Student: The target is a Lar family restriction alleviation protein from Actinoplanes, or possibly one domain of it: MGSKRGMFLSALARSIEGGAAPCPMCGKGNLRLRYVADPMSRVGYLDAWCDNCFKGVHVSRASVPDGMRFTPFGDCGEGDVPNCTTVN

The starting binder is a nanobody: DVQLVESGGGLVNPGGSLRLSCAASGRTSSIKAMGWFRQAPGKEREFVVAIPNNGRPYDAVSLEGRFTISRDNAKNTVYLQINSLRPEDTAVYYCASARVIFYDLAYEPGIYSYWGQGTLVTVSS

A model of the two together, with the target as the first chain:
Amino acid sequence: MGSKRGMFLSALARSIEGGAAPCPMCGKGNLRLRYVADPMSRVGYLDAWCDNCFKGVHVSRASVPDGMRFTPFGDCGEGDVPNCTTVN
Amino acid sequence: DVQLVESGGGLVNPGGSLRLSCAASGRTSSIKAMGWFRQAPGKEREFVVAIPNNGRPYDAVSLEGRFTISRDNAKNTVYLQINSLRPEDTAVYYCASARVIFYDLAYEPGIYSYWGQGTLVTVSS
Repeated sequence: MGSKRGMFLSALARSIEGGAAPCPMCGKGNLRLRYVADPMSRVGYLDAWCDNCFKGVHVSRASVPDGMRFTPFGDCGEGDVPNCTTVN
Repeated sequence: DVQLVESGGGLVNPGGSLRLSCAASGRTSSIKAMGWFRQAPGKEREFVVAIPNNGRPYDAVSLEGRFTISRDNAKNTVYLQINSLRPEDTAVYYCASARVIFYDLAYEPGIYSYWGQGTLVTVSS
């Protein structure tokens, strides 16, 4: 796992599992995430970001885990996700 | 948590076929996707194929469809069928499992929470 994107995705996956996953980029912030999905299929996209350094990733297709909250398509405003620098 | 054990590796002739197995145990209900990676000597770990529990397999285009994943839910096992084996397929093959489904990012090793110890496939030259 040599890329910044890979490290961020690893921390994100661990955070979704309920584990503690501090930001791998700055070490100071917590990872935040938002699923936006179709309610029937539970498939949509995911934005994730650090609440301290604001680096993040966009996952253009993801399945919302059982029990996870999500925003249905059409309900979210652009202001729910802060401006972020995408890691690569 | 989850333990993954690969088996079925060995020495094979070019043009042959091989079927690898990966048996999962432990908290298998948490598994949302499983996949295969491989690592040849001196090379970085390479994605082969993965299958989410709610969709179609996602395979590496460069492998020309020679690698097929299948799943036996009753046994918590996935298989890797490798056809038309070539010397460049020589590698340690690793099974991995993920608790997330990120579809088009299935090739990213970082999304996989658990990994097996690997099984060696050697294709004679």

How does it sit?

Tutor: Structures here are computed, not measured, as is every verdict on whether a change helps or harms binding. Numbering is sequential along each chain.

CDR3 makes most of the contacts. Its F102 nestles among the target's L9, L12, I16, L46, V59 and A62, flanked by V100, Y103 and L105. Binder I101 pairs backbones with target S63, while binder R99 and D104 form salt bridges to target E17 and R61, respectively.

Student: What does F102N+Y103H+I111Y do to the binder?

Tutor: Predicted affinity falls sharply. No reliable complex emerges, so the new contacts are unknown. Polar asparagine probably suits the hydrophobic pocket around F102 poorly, but the mutant also replaces Y103, which lies against target V43 and R61 through S63, and enlarges position 111.

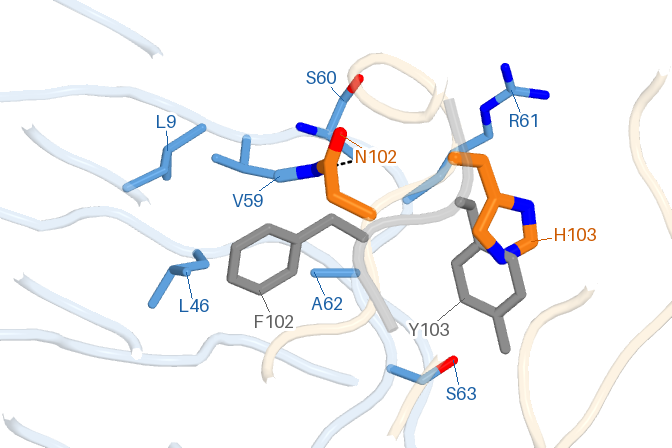
F102N and Y103H near target L9, L46, V59 and R61, with old side chains gray, new ones orange and target residues blue. The close-ups each come from a single predicted structure, whose polar contacts are dashed; only those that persist from model to model count as bonds in the text.

Student: And Y103N+D104W+G110S?

Tutor: It ranks far lower, with no dependable placement. It removes the ring at 103, the charge that pairs with target R61, and a glycine whose backbone bonds to target S10. Any of these could matter.

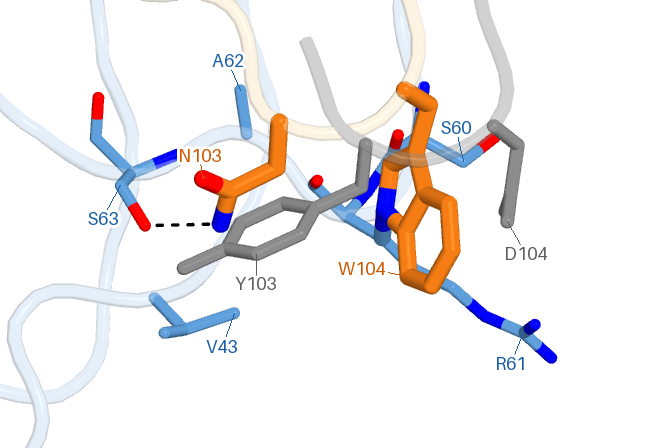
D104W and Y103N beside target V43, S60, R61 and S63.

Student: What about F102S+I111F+S113N?

Tutor: This mutant is much less likely to bind, by the model, and its position is uncertain. Serine would leave the pocket at 102 largely empty. Changing S113 might also disturb its hydrogen bond to target E17.

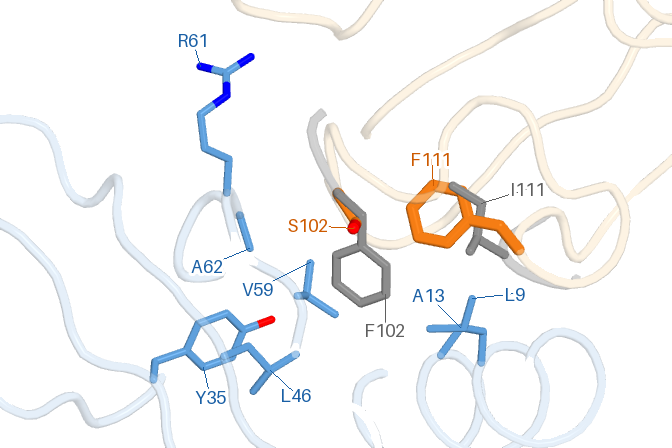
F102S and I111F overlaid on the starting pose, near target L9, A13, L46 and V59.

Student: How does R99S+L105F fare?

Tutor: It is expected to enhance affinity and becomes the running best. F105 keeps leucine's contacts with target L9 and V59 and also reaches R5. S99 still touches target E17, without the salt bridge. Binder D104 gains contact with target V59 and S60, while F102 and Y103 shed some peripheral contacts. The broader ring may help, though neither substitution is isolated.

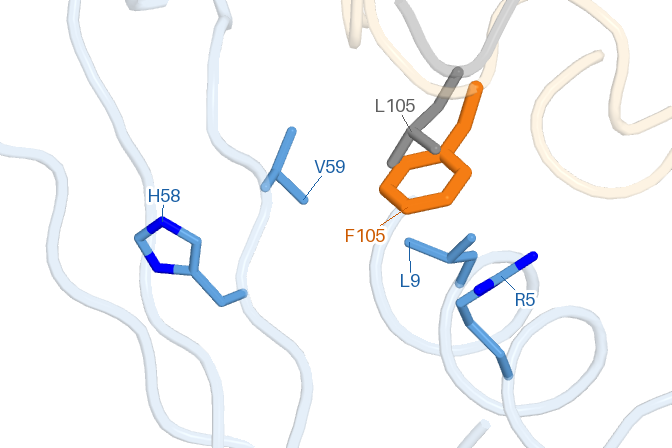
L105F among target R5, L9, H58 and V59.

Student: From there, F102Y+F105L+Y107K?

Tutor: Predicted affinity falls steeply, and no trustworthy pose remains. Leucine at 105 is simply the starting residue, so suspicion falls more on the others. Tyrosine brings a hydroxyl to a greasy pocket, and lysine puts positive charge where binder Y107 hydrogen-bonds to the positive target R5.

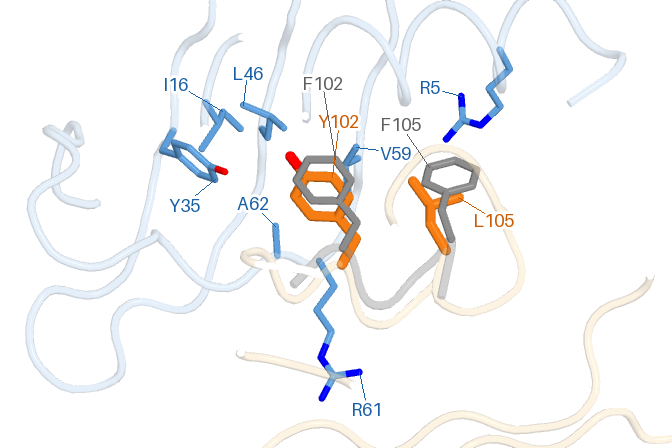
F102Y and F105L near target R5, I16, L46 and V59.

Student: Does F102I+E108L behave differently?

Tutor: It too is expected to be a far weaker binder, with no settled pose. Binder E108 only grazes target G6 and L9, which points tentatively to 102. Isoleucine is hydrophobic, but its short, branched shape may not fill the space of a flat ring.

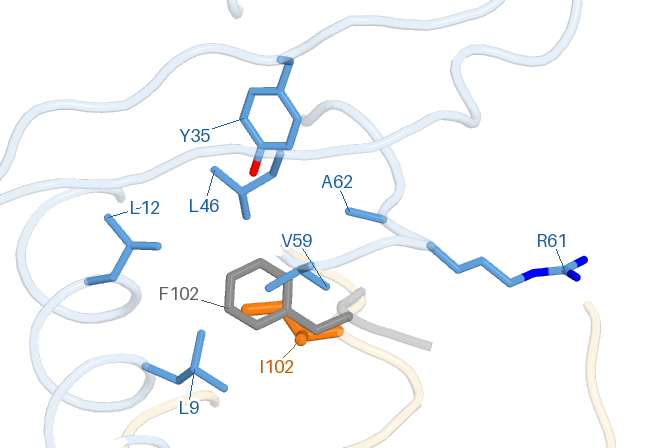
F102I surrounded by target L9, L12, L46 and V59.

Student: What happens with Y103E+D104V+S113N?

Tutor: It ranks much lower, and its docking is unresolved. Glutamate might seem a partner for target R61, but it cannot reproduce the ring's broad contact with R61 and A62. Valine also lacks the carboxylate with which D104 bonds to the target backbone at S60 and R61.

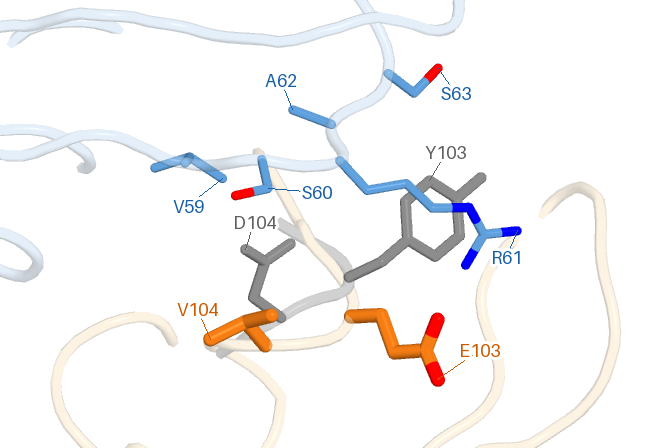
D104V and Y103E overlaid on the running best's pose, beside target V59 through S63.

Student: And I101L+D104K+S113H?

Tutor: That is expected to reduce affinity greatly. L101 keeps the backbone pairing with target S63, and H113 keeps the bond to target E17 while reaching A13 and R14. K104, however, loses aspartate's hydrogen bonds and merely brushes target S60 and R61. Placing a positive charge beside that arginine is the likeliest problem.

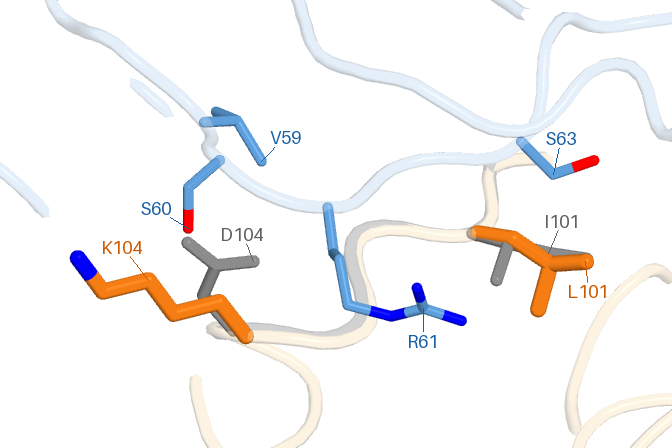
D104K and I101L next to target V59, S60, R61 and S63.

Student: What of S99R+V100M+F105Y?

Tutor: Predicted affinity falls a long way. R99 touches target E17 as serine does, M100 extends to E17 too, and Y105 adds a hydrogen bond to target R5. Yet binder F102 loses target L12 and I16, and D104 loses target V59. Perhaps the longer methionine unseats the neighboring ring, a cost that added surface contacts cannot repay.

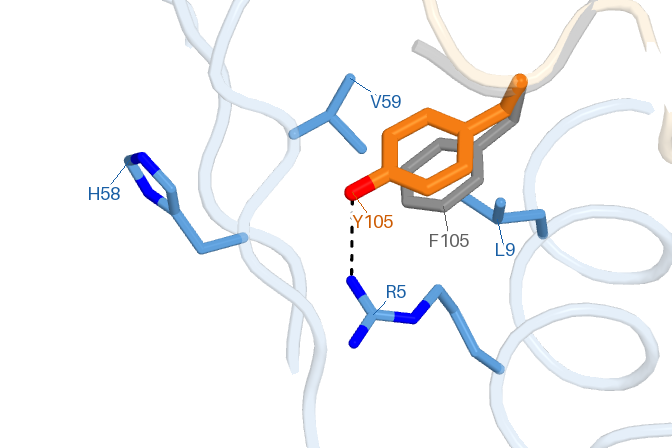
F105Y alongside target R5, L9, H58 and V59.

Student: How about Y58L+I101V+Y103F?

Tutor: This mutant ranks higher and takes over as the running best. V101 and F103 preserve the backbone pairings with target S63 and R61, and the ring still lies against R61 and A62, so its hydroxyl appears dispensable. Binder position 58, in CDR2, has no lasting target contact either way. Binder S99 gains a hydrogen bond to target E17, but the contacts explain little else.

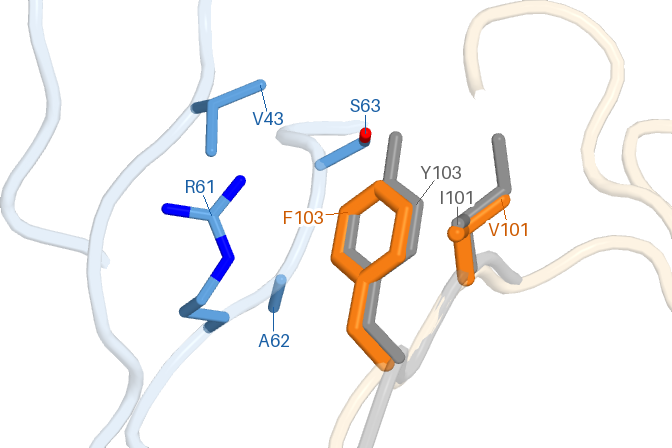
Y103F and I101V near target V43, R61, A62 and S63.

Student: Building on that, R27N+S99R+F105E?

Tutor: It is expected to be a stronger binder and becomes the running best. E105 gives up target V59, stays against R5 and L9, and forms a salt bridge with R5. Binder D104 trades its contacts at target V59 and S60 for the R61 salt bridge, and F103 reaches target V43. R99 touches target E17 without serine's hydrogen bond, while position 27, in CDR1, makes no consistent contact. Matching both target arginines with acids plausibly helps. The return of R99 also suggests it is not the main trouble in the V100M mutant.

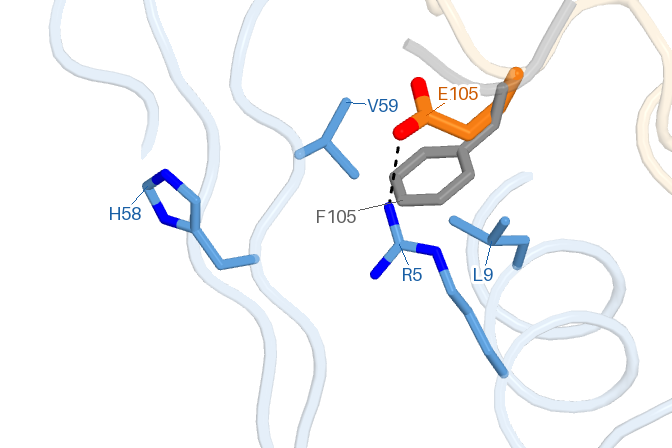
F105E facing target R5, L9, H58 and V59.

Student: What does V101L+D104V give?

Tutor: Predicted affinity falls. L101 retains the pairing with target S63, but V104 cannot form the salt bridge and only skims target S60 and R61. Farther away, binder K32 loses its salt bridge to target D66, and binder N54 its hydrogen bond to target S63. F102 gains target A62, apparently too little to compensate.

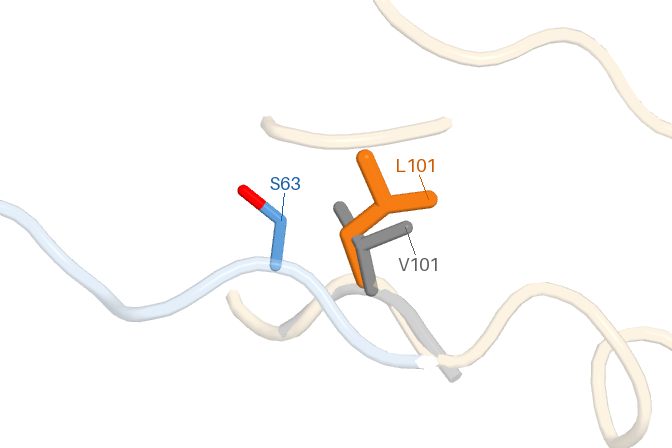
V101L beside target S63.

Student: And N54R+F102L+Y112N?

Tutor: It is far less likely to bind, by the model, which finds no convincing arrangement. Leucine may underfill the pocket at 102. However, bulky arginine also replaces the CDR2 asparagine that bonds to target S63, so blame is uncertain. Binder Y112 has only a glancing contact with target R14 to lose.

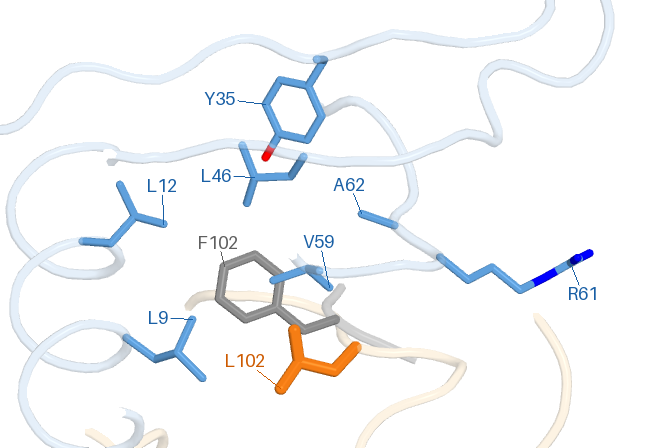
F102L among target L9, L12, L46 and V59.

Student: What about V101M+E108Y+G110A?

Tutor: It ranks far lower. M101 holds the backbone pairing, and Y108 and A110 both reach target M1. But position 110 loses its backbone bonds to target S10 and R14, as does I111 to R14. Binder F102 also slips from target I16, and N54 from target S63. Even a methyl at 110 may keep the loop from hugging the target helix.

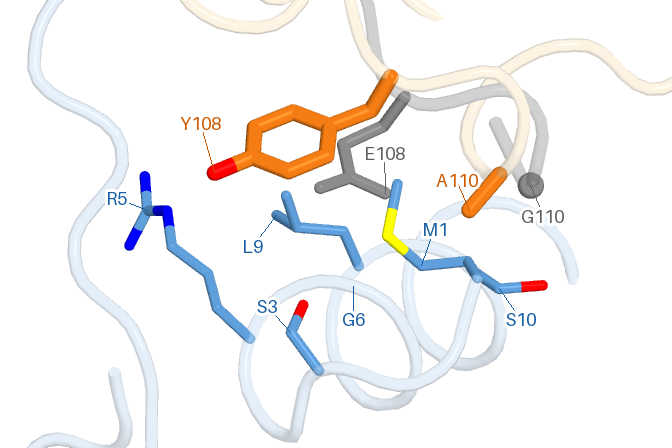
E108Y and G110A near target M1, G6, L9 and S10.

Student: How does V100P+Y112E+S113T do?

Tutor: It is expected to reduce affinity severely, and no pose is credible. V100 rests against target A13 and I16, and proline could distort the backbone leading into V101 and F102. The effects of the acid near target R14 and the threonine near target E17 cannot be separated from that.

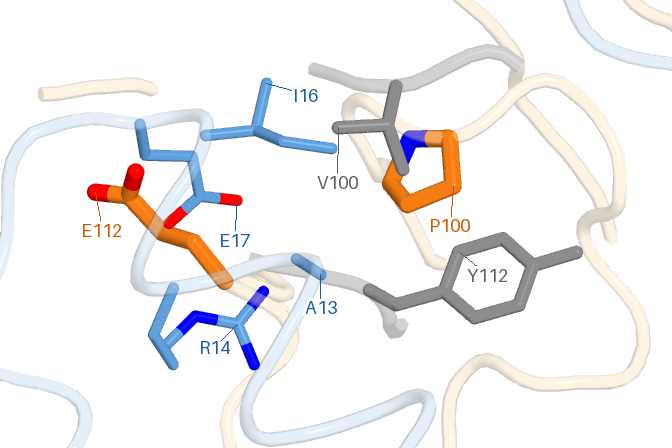
V100P and Y112E overlaid on the running best's pose, near target A13, R14, I16 and E17.

Student: And N54G+V101I+A106P?

Tutor: This is expected to be a much weaker binder. Glycine gives up the hydrogen bond from 54 to target S63, while I101, the starting residue, keeps its contacts there. Position 106 has no persistent target contact before or after. Proline might strain CDR3, but the contacts alone hardly explain so large a drop.

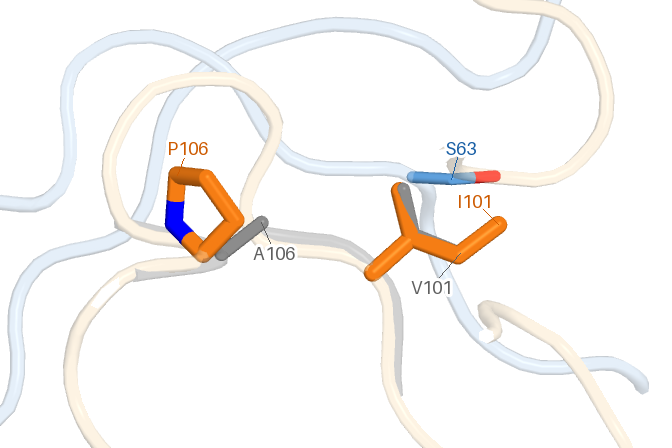
V101I and A106P, with target S63.

Student: What comes of G110P+I111K?

Tutor: Predicted affinity falls drastically, leaving no reliable complex. G110 and I111 make backbone bonds to the target helix at S10 and R14. Proline removes a backbone NH and restricts the turn, while lysine puts charge beside hydrophobic target L9 and positive R14. Either could dislodge this segment.

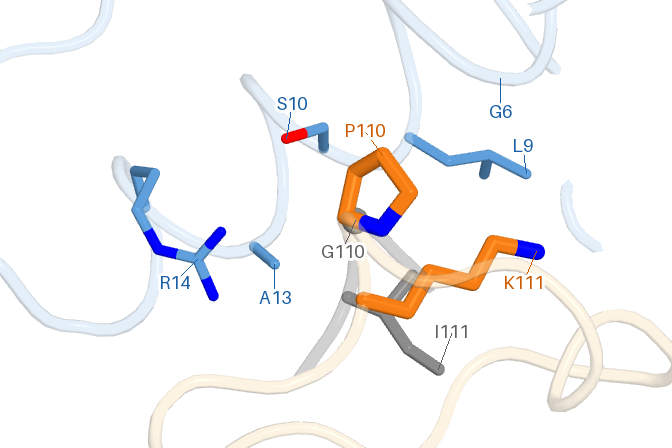
I111K and G110P overlaid on the running best's pose, along target L9, S10, A13 and R14.

Student: And V100I+I111Y+S113H?

Tutor: It ranks much lower, and where it would sit is unclear. All three side chains grow along the target helix spanning L9 to E17, so crowding is a reasonable guess. An earlier mutant with H113 still docks, making the other two substitutions more suspect.

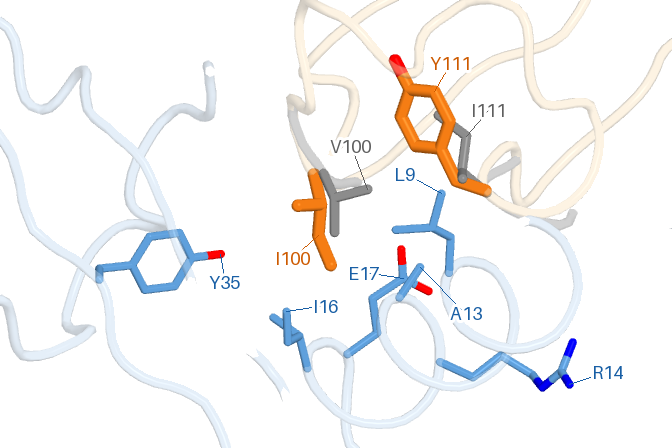
V100I and I111Y near target L9, A13, I16 and E17.

Student: Which design comes out best overall?

Tutor: The one reached with R27N+S99R+F105E. It ranks far higher than the start and has a confidently predicted interface. With R99 restored, its net substitutions are R27N+Y58L+I101V+Y103F+L105E: DVQLVESGGGLVNPGGSLRLSCAASGNTSSIKAMGWFRQAPGKEREFVVAIPNNGRPLDAVSLEGRFTISRDNAKNTVYLQINSLRPEDTAVYYCASARVVFFDEAYEPGIYSYWGQGTLVTVSS

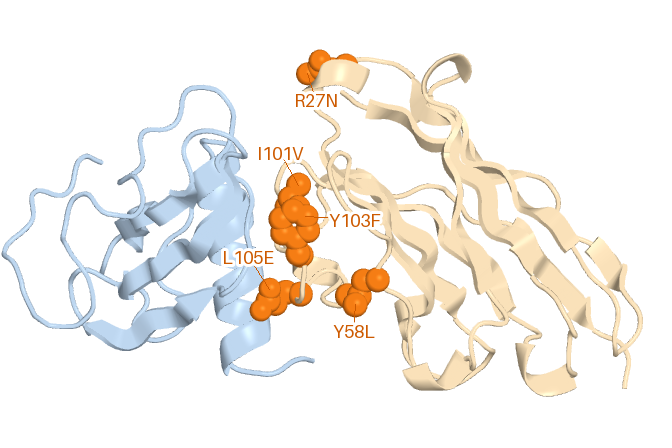
The whole final complex, with the target pale blue, the binder pale orange and side chains that differ from the start as orange spheres.

Student: So what does this target want from a binder?

Tutor: The predictions favor phenylalanine at binder position 102, in the pocket of target L9, L12, I16, L46 and V59. Every mutant replacing it ranks far lower, though each carries other substitutions. They also favor compact valines at 100 and 101, with the latter pairing backbones with target S63, and phenylalanine or tyrosine at 103.

Around that core, the best design has aspartate at 104 for target R61 and glutamate at 105 for target R5, although 105 also accepts leucine or phenylalanine. Binder G110 and I111 lie close along the target helix, S113 bonds to target E17, and 99 can be arginine or serine. Outside CDR3, binder N54 and K32 hold target S63 and D66.

The predictions argue against polar or aliphatic replacements at 102, losing the acid at 104, extra bulk at 100, 110 or 111, and new prolines in CDR3. They give no reason to trade the fit of that core for extra contacts at the rim.